Student: The target is a thermonuclease family protein from the Brucella/Ochrobactrum group, possibly a single domain of it. The site is a patch of strands and neighboring loops, and the binder is a nanobody.

The target sequence is: MRETPSSSSFYAPSDAKTVTKPAKPSGSIAGRASVIDADTIEIHGQRIRIWGIDAPEGAQTCKDASGSEYRCGQIGSMKFASYLDEAQPIICAQRDVDRYSRIVASCVNTIGQDLATWLVRNGHALDWPMYSKGAYSRAQSEAKNRKAGIWQGTFVEPWEWRKLRKGAM

The starting nanobody is: EVQLVESGGGLVQPGGSLTLSCAASGFTISSYLLAWYRQAPGKKRELVAYITEEGITYYMKSVKGRFTISRDNAKNSVYLQMNSLRAEDTAVYYCAAYGGGRPGAYWGQGTLVTVSS

Tutor: Numbering runs sequentially along each chain, with no antibody scheme. Every structure and effect we discuss is computed, and none is confirmed by experiment. Each mutant is built on and compared with the best design so far, the parent sequence.

Student: What comes of changing the binder's tyrosine 98 to phenylalanine? This CDR3 residue rests on the target's Ile91 and Val108.

Tutor: The edit is predicted to strengthen binding and joins the parent sequence. Phe98 keeps both contacts, while the binder's Tyr37 gains a hydrogen bond to the target's Asn109 backbone and the binder's Trp107 meets target Gly112. A ring without a hydroxyl probably suits this nonpolar patch better.

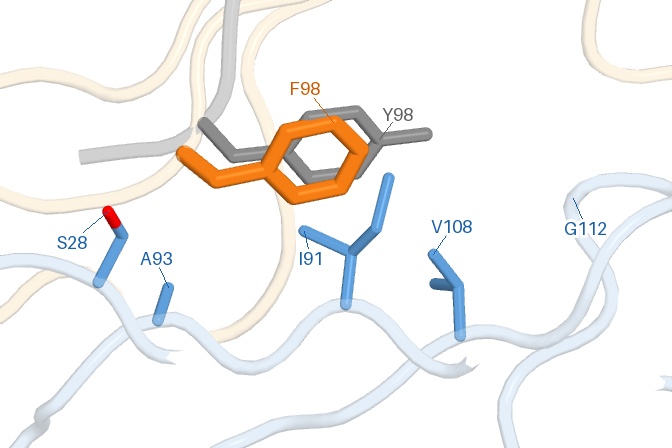
Tyrosine 98 to phenylalanine, with the old side chain gray, the new one orange, and target residues including Ile91 and Val108 blue. Each close-up shows one of several predicted models, with close polar atoms joined by dashes; only those that persist from model to model count as bonds in the text.

Student: How about alanine 35 to leucine in CDR1 with glycine 100 to threonine in CDR3? The alanine grazes target Ile91, and the glycine grazes target Gly27 and Gln94.

Tutor: Predicted affinity falls, so neither is kept. Leu35 has no stable contact, while Thr100 lies against target Arg95 and hydrogen bonds to it through its own backbone. The binder shifts, and its Phe98 leaves Ile91 for nearby residues. Added bulk at either position may be responsible.

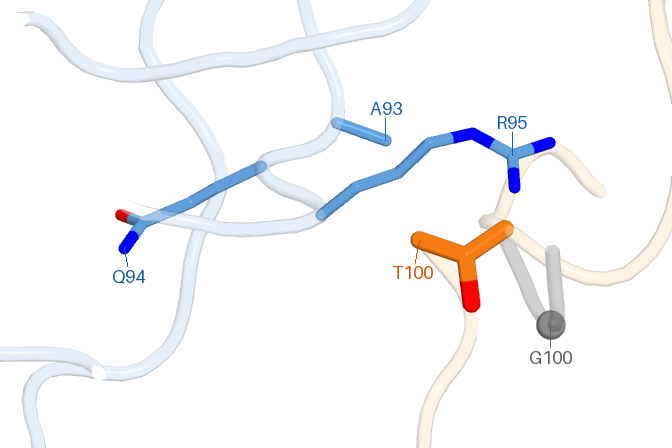
Glycine 100 to threonine near target Ala93, Gln94 and Arg95, with the old binder superimposed on the new pose.

Student: And leucine 33 to tyrosine with tyrosine 50 to histidine? Both touch target Ile91. Leu33, in CDR1, also meets target Ser28, and Tyr50, in CDR2, meets target Ala30.

Tutor: This mutant is a far poorer predicted binder and is dropped. It has no reliable placement on the target, so its contacts are unknown. Crowding at 33 or a more polar ring at 50 could spoil the fit around Ile91.

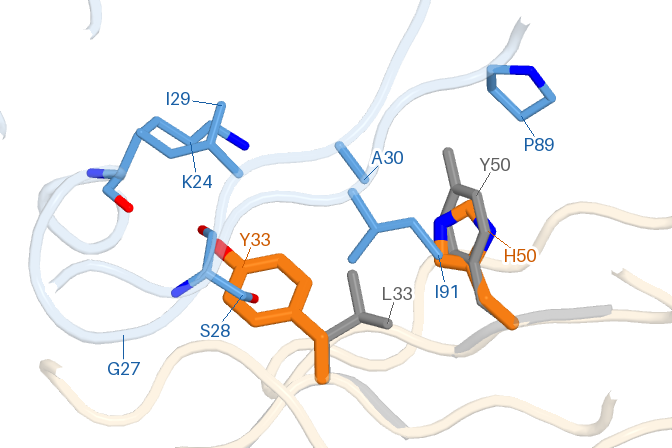
Leucine 33 to tyrosine and tyrosine 50 to histidine, overlaid on the earlier pose near target Ser28, Ala30 and Ile91.

Student: What about serine 31 to asparagine? That CDR1 serine just brushes target Gly27.

Tutor: Predicted binding is essentially unchanged, and the parent sequence stays. Asn31 finds no lasting partner, which suggests the position lies at the edge of the interface.

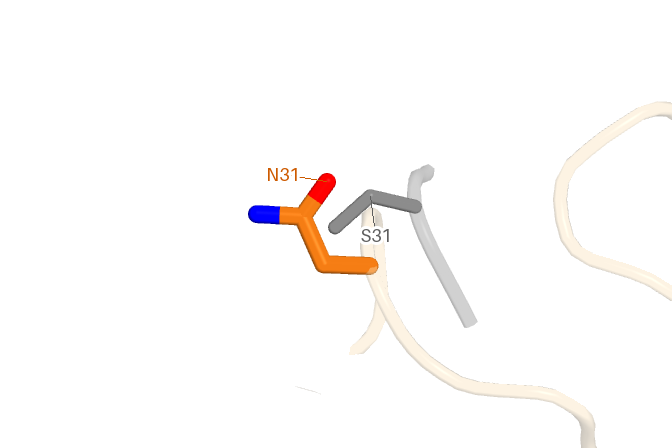
Serine 31 to asparagine, with no target residue close enough to draw.

Student: Suppose we change tyrosine 50 to tryptophan, where the ring covers target Ala30 and Ile91?

Tutor: That is computed to be strongly unfavorable and is discarded. Trp50 touches the same pair, but the binder moves. Its Leu33 loses target Ser28, and its Glu53 loses a hydrogen bond to that serine's backbone. The larger ring seems to displace the binder, and new framework contacts apparently cannot compensate.

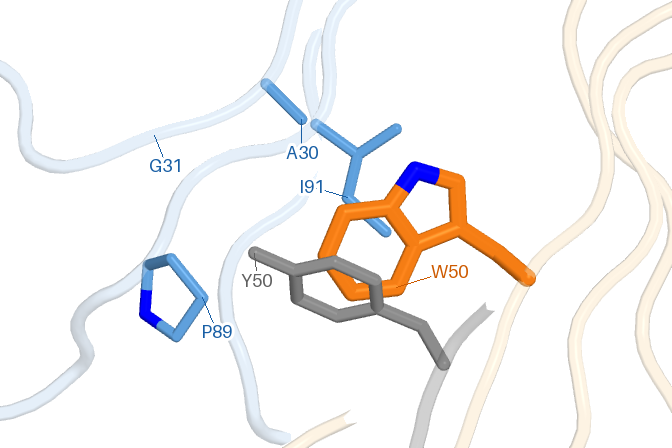
Tyrosine 50 to tryptophan beside target Ala30, Gly31, Pro89 and Ile91.

Student: What of isoleucine 29 to phenylalanine in CDR1 with glutamate 54 to aspartate in CDR2? Neither original residue consistently touches the target.

Tutor: Predicted affinity rises, and both edits enter the parent sequence. The new residues make no regular contact either, though the binder's Glu53 regains a hydrogen bond to the target's Gly27 backbone, seen in the starting design. An indirect effect on loop shape is possible, but neither edit can be credited alone.

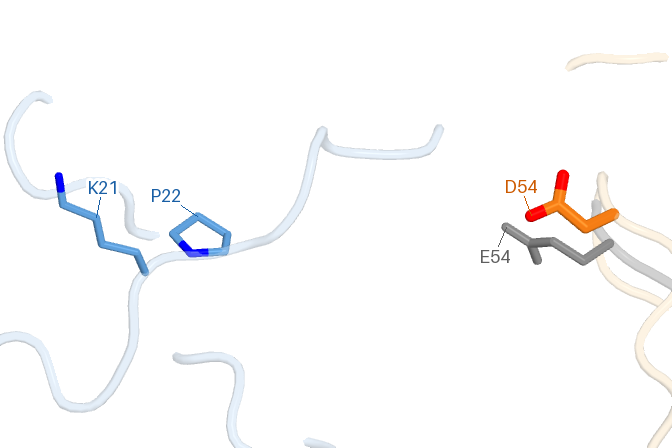
Glutamate 54 to aspartate, with target Lys21 and Pro22.

Student: What happens with phenylalanine 98 to aspartate, replacing the ring against target Ile91 and Val108?

Tutor: It is predicted to weaken binding greatly, so Phe98 stays. No trustworthy complex emerges. A short, charged side chain would probably give up the ring's packing and be costly to bury against nonpolar residues.

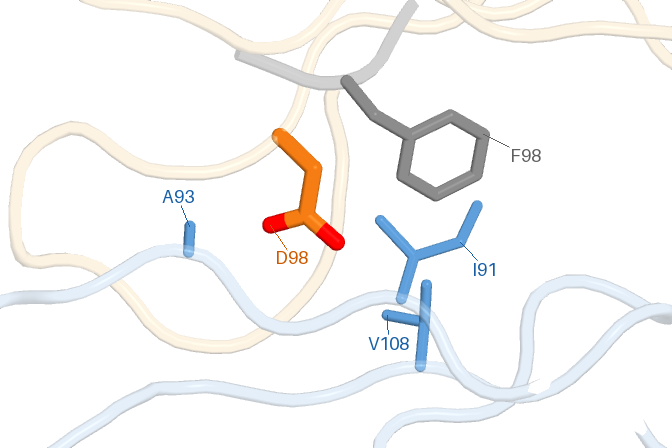
Phenylalanine 98 to aspartate, with target Ile91, Ala93 and Val108.

Student: In CDR2, how do glutamate 53 to leucine and tyrosine 58 to glutamate fare together? Glu53 hydrogen bonds to target Gly27 and Ser28, and Tyr58 leans on target Pro89.

Tutor: Predicted affinity falls steeply, and the pair is rejected. The binder's position becomes uncertain. Leucine's side chain cannot make those hydrogen bonds, and glutamate offers proline no aromatic face, so either loss could matter.

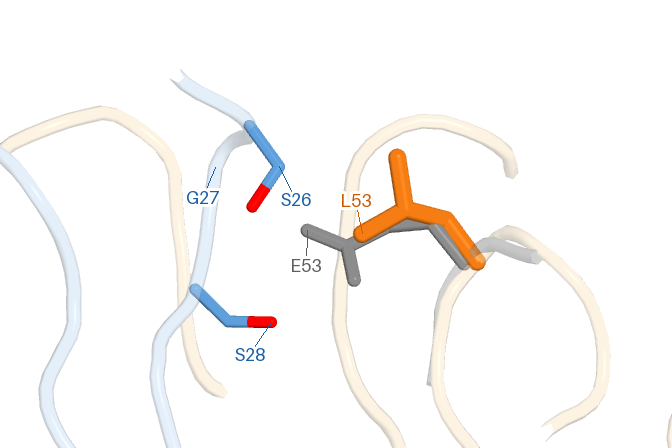
Glutamate 53 to leucine, overlaid on the earlier pose beside target Ser26, Gly27 and Ser28.

Student: And leucine 33 to valine with glycine 101 to tyrosine? Leu33 contacts target Ser28 and Ile91, while Gly101 in CDR3 shares a backbone-to-backbone hydrogen bond with target Gln94.

Tutor: The result is a much poorer predicted binder, so the parent sequence stands. In a shifted pose, Val33 meets target Ala93 instead. Tyr101 lies against target Trp51 and Arg95 and hydrogen bonds to the arginine's backbone, but the binder's Glu53 loses its bond to the Ser28 backbone. The new contacts may come at the expense of the original fit.

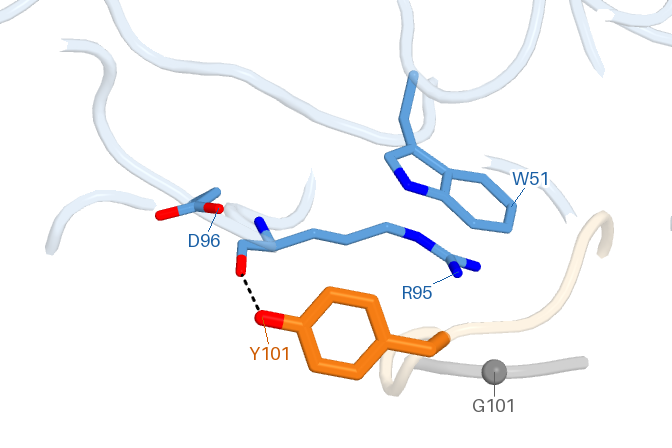
Glycine 101 to tyrosine near target Trp51, Arg95 and Asp96, with the old binder superimposed on the new pose.

Student: What about leucine 33 to tryptophan with glycine 100 to tyrosine? The leucine sits on target Ser28 and Ile91, and the glycine skims target Gly27 and Gln94.

Tutor: Together they are computed to be highly unfavorable, and neither is retained. Trp33 reaches target Ala93, Ser106 and Val108, and Tyr100 presses against and hydrogen bonds to target Arg95. The binder shifts again, losing its bonds to the target's Asn109 and Ser28 backbones. Perhaps one or both large rings cannot fit the parent's arrangement.

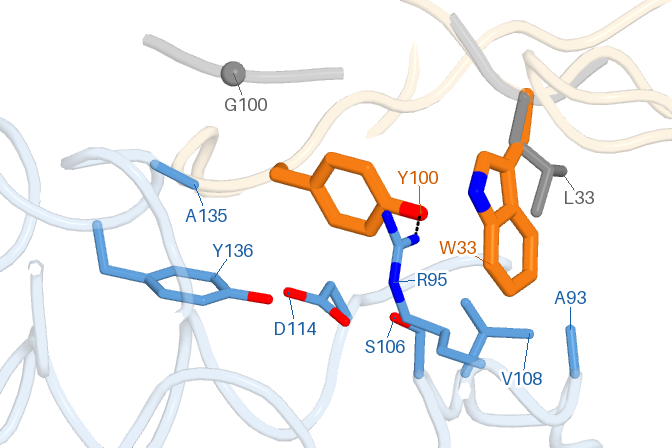
Leucine 33 to tryptophan and glycine 100 to tyrosine near target Ala93, Arg95, Ser106 and Val108, with the old binder superimposed on the new pose.

Student: How does isoleucine 56 to aspartate do? This CDR2 residue has no regular target partner.

Tutor: It is computed to be about neutral and is not adopted. Asp56 has no partner either. The binder's Glu53 loses its bond to the target's Gly27 backbone, suggesting that this particular bond contributes little.

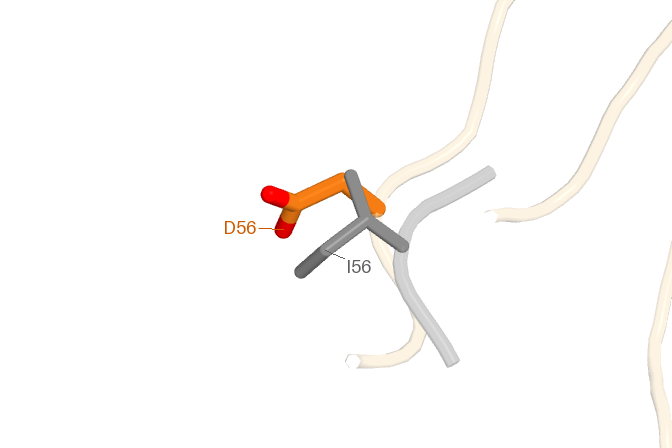
Isoleucine 56 to aspartate, with no target residue near enough to show.

Student: And tyrosine 50 to asparagine, at the contact with target Ala30 and Ile91?

Tutor: Predicted affinity falls sharply, so Tyr50 remains. The mutant has no dependable pose. Asparagine is probably too small and polar to cover the surface that the ring covers.

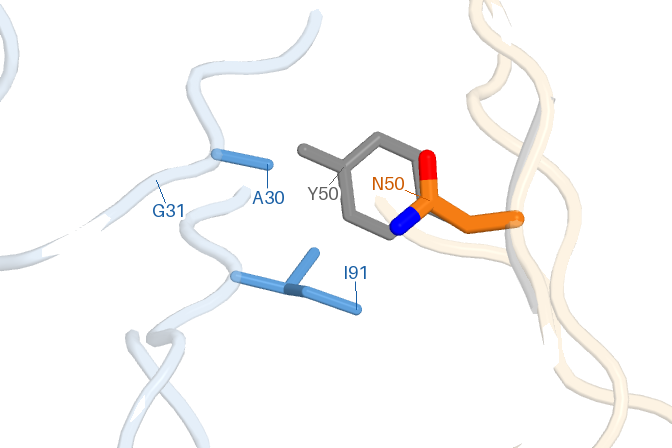
Tyrosine 50 to asparagine, overlaid on the earlier pose near target Ala30, Gly31 and Ile91.

Student: What does proline 103 to threonine do? The CDR3 proline lightly touches target Arg95.

Tutor: Predicted affinity holds about level, and the parent sequence keeps proline. Thr103 makes the same glancing contact, so the proline ring seems dispensable.

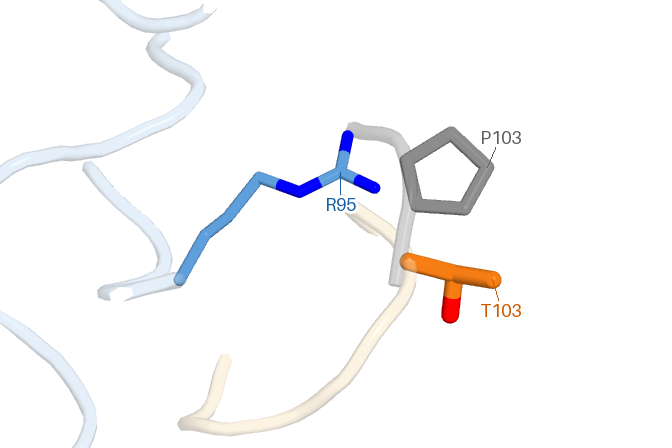
Proline 103 to threonine beside target Arg95.

Student: How about alanine 105 to glycine, also in CDR3? The alanine makes no sustained target contact.

Tutor: This mutant is a far better predicted binder and becomes the parent sequence. Gly105 itself makes no stable contact. Elsewhere, the binder's Glu53 settles against target Gly27, its Met60 meets target Pro89, and its Gly100 backbone hydrogen bonds to target Arg95. Glycine's backbone freedom may let CDR3 seat better, though the contacts do not establish that.

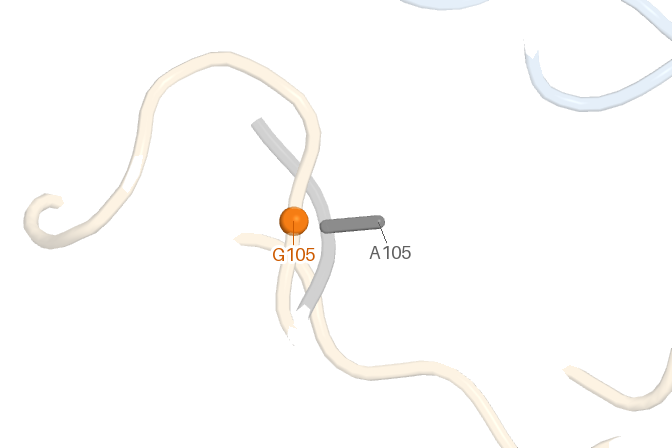
Alanine 105 to glycine, with no target residue within drawing range.

Student: What about threonine 52 to isoleucine with isoleucine 56 to phenylalanine, in CDR2? Thr52 brushes target Ser28, and Ile56 has no consistent contact.

Tutor: The pair is predicted to weaken binding and is left out. Neither new residue holds onto the target, so the contacts do little to explain the decline.

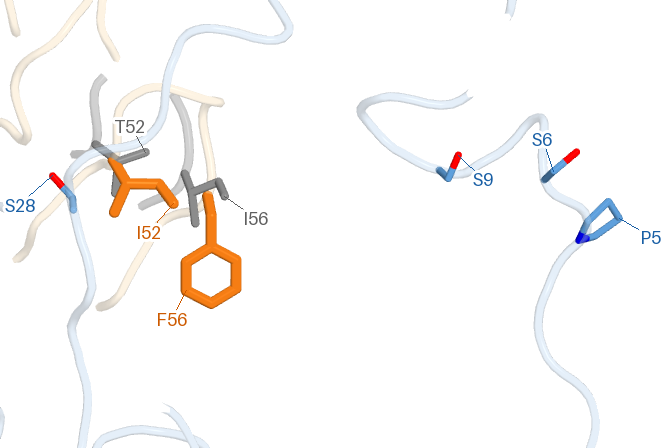
Threonine 52 to isoleucine and isoleucine 56 to phenylalanine, with target Pro5, Ser6, Ser9 and Ser28.

Student: And tyrosine 50 to glutamate, replacing the ring over target Ala30 and Ile91?

Tutor: That edit is computed to be very unfavorable and is set aside. The binder cannot be placed with confidence. Glutamate likely removes the ring's packing while bringing a charge to a nonpolar surface.

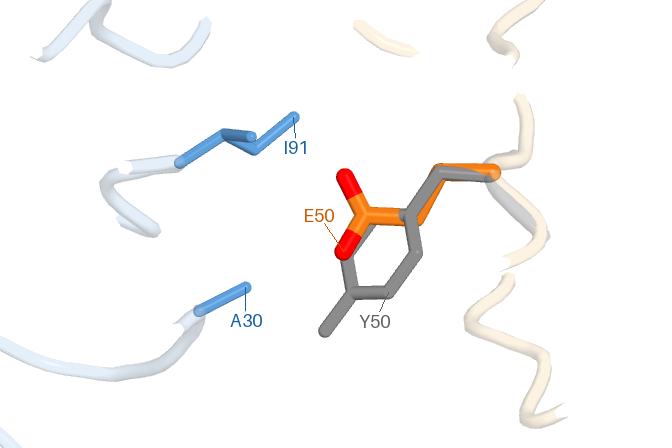
Tyrosine 50 to glutamate, overlaid on the earlier pose beside target Ala30 and Ile91.

Student: Which design comes out best overall?

Tutor: The one carrying tyrosine 98 to phenylalanine, isoleucine 29 to phenylalanine, glutamate 54 to aspartate and alanine 105 to glycine. It is a far better predicted binder than the start, with a confidently modelled interface.

Its sequence is: EVQLVESGGGLVQPGGSLTLSCAASGFTFSSYLLAWYRQAPGKKRELVAYITEDGITYYMKSVKGRFTISRDNAKNSVYLQMNSLRAEDTAVYYCAAFGGGRPGGYWGQGTLVTVSS

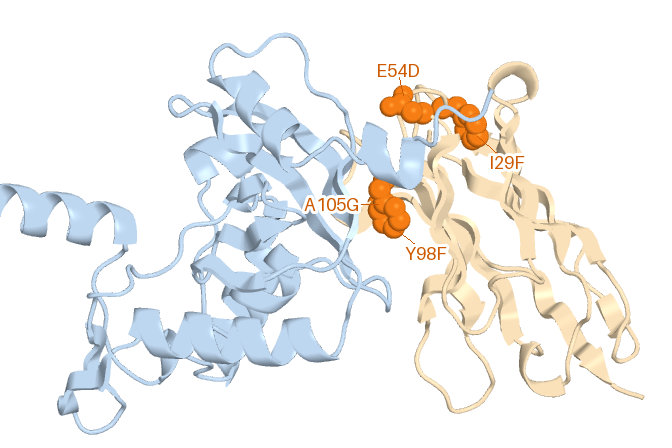
The whole final complex, with the target pale blue, the binder pale orange, and side chains that differ from the start as orange spheres.

Student: So what does this target want from a binder?

Tutor: The predictions favor a closely fitted nonpolar cover over the target's Ile91, formed by the binder's Leu33, Leu47, Tyr50 and Phe98. At 98, phenylalanine does better than tyrosine and far better than aspartate. At 50, tyrosine far outperforms larger, smaller and charged replacements. Leucine appears to suit 33, though every replacement there comes with a second edit.

Around that center, the favored design has Glu53 hydrogen bonding to target Ser28, and Tyr58 and Met60 against target Pro89. Its framework residues Tyr37, Leu47 and Arg45 hydrogen bond to the target's backbone at Asn109, Thr110 and Ile111, respectively, although no mutant tests them. In CDR3, the predictions favor glycine at 105, and the glycines at 100 and 101 already reach target Arg95 through their backbones.

They argue against charged or small polar side chains facing Ile91, and against gaining contacts near Arg95 at the price of displacing the binder from the target's Ser28 and Ile91.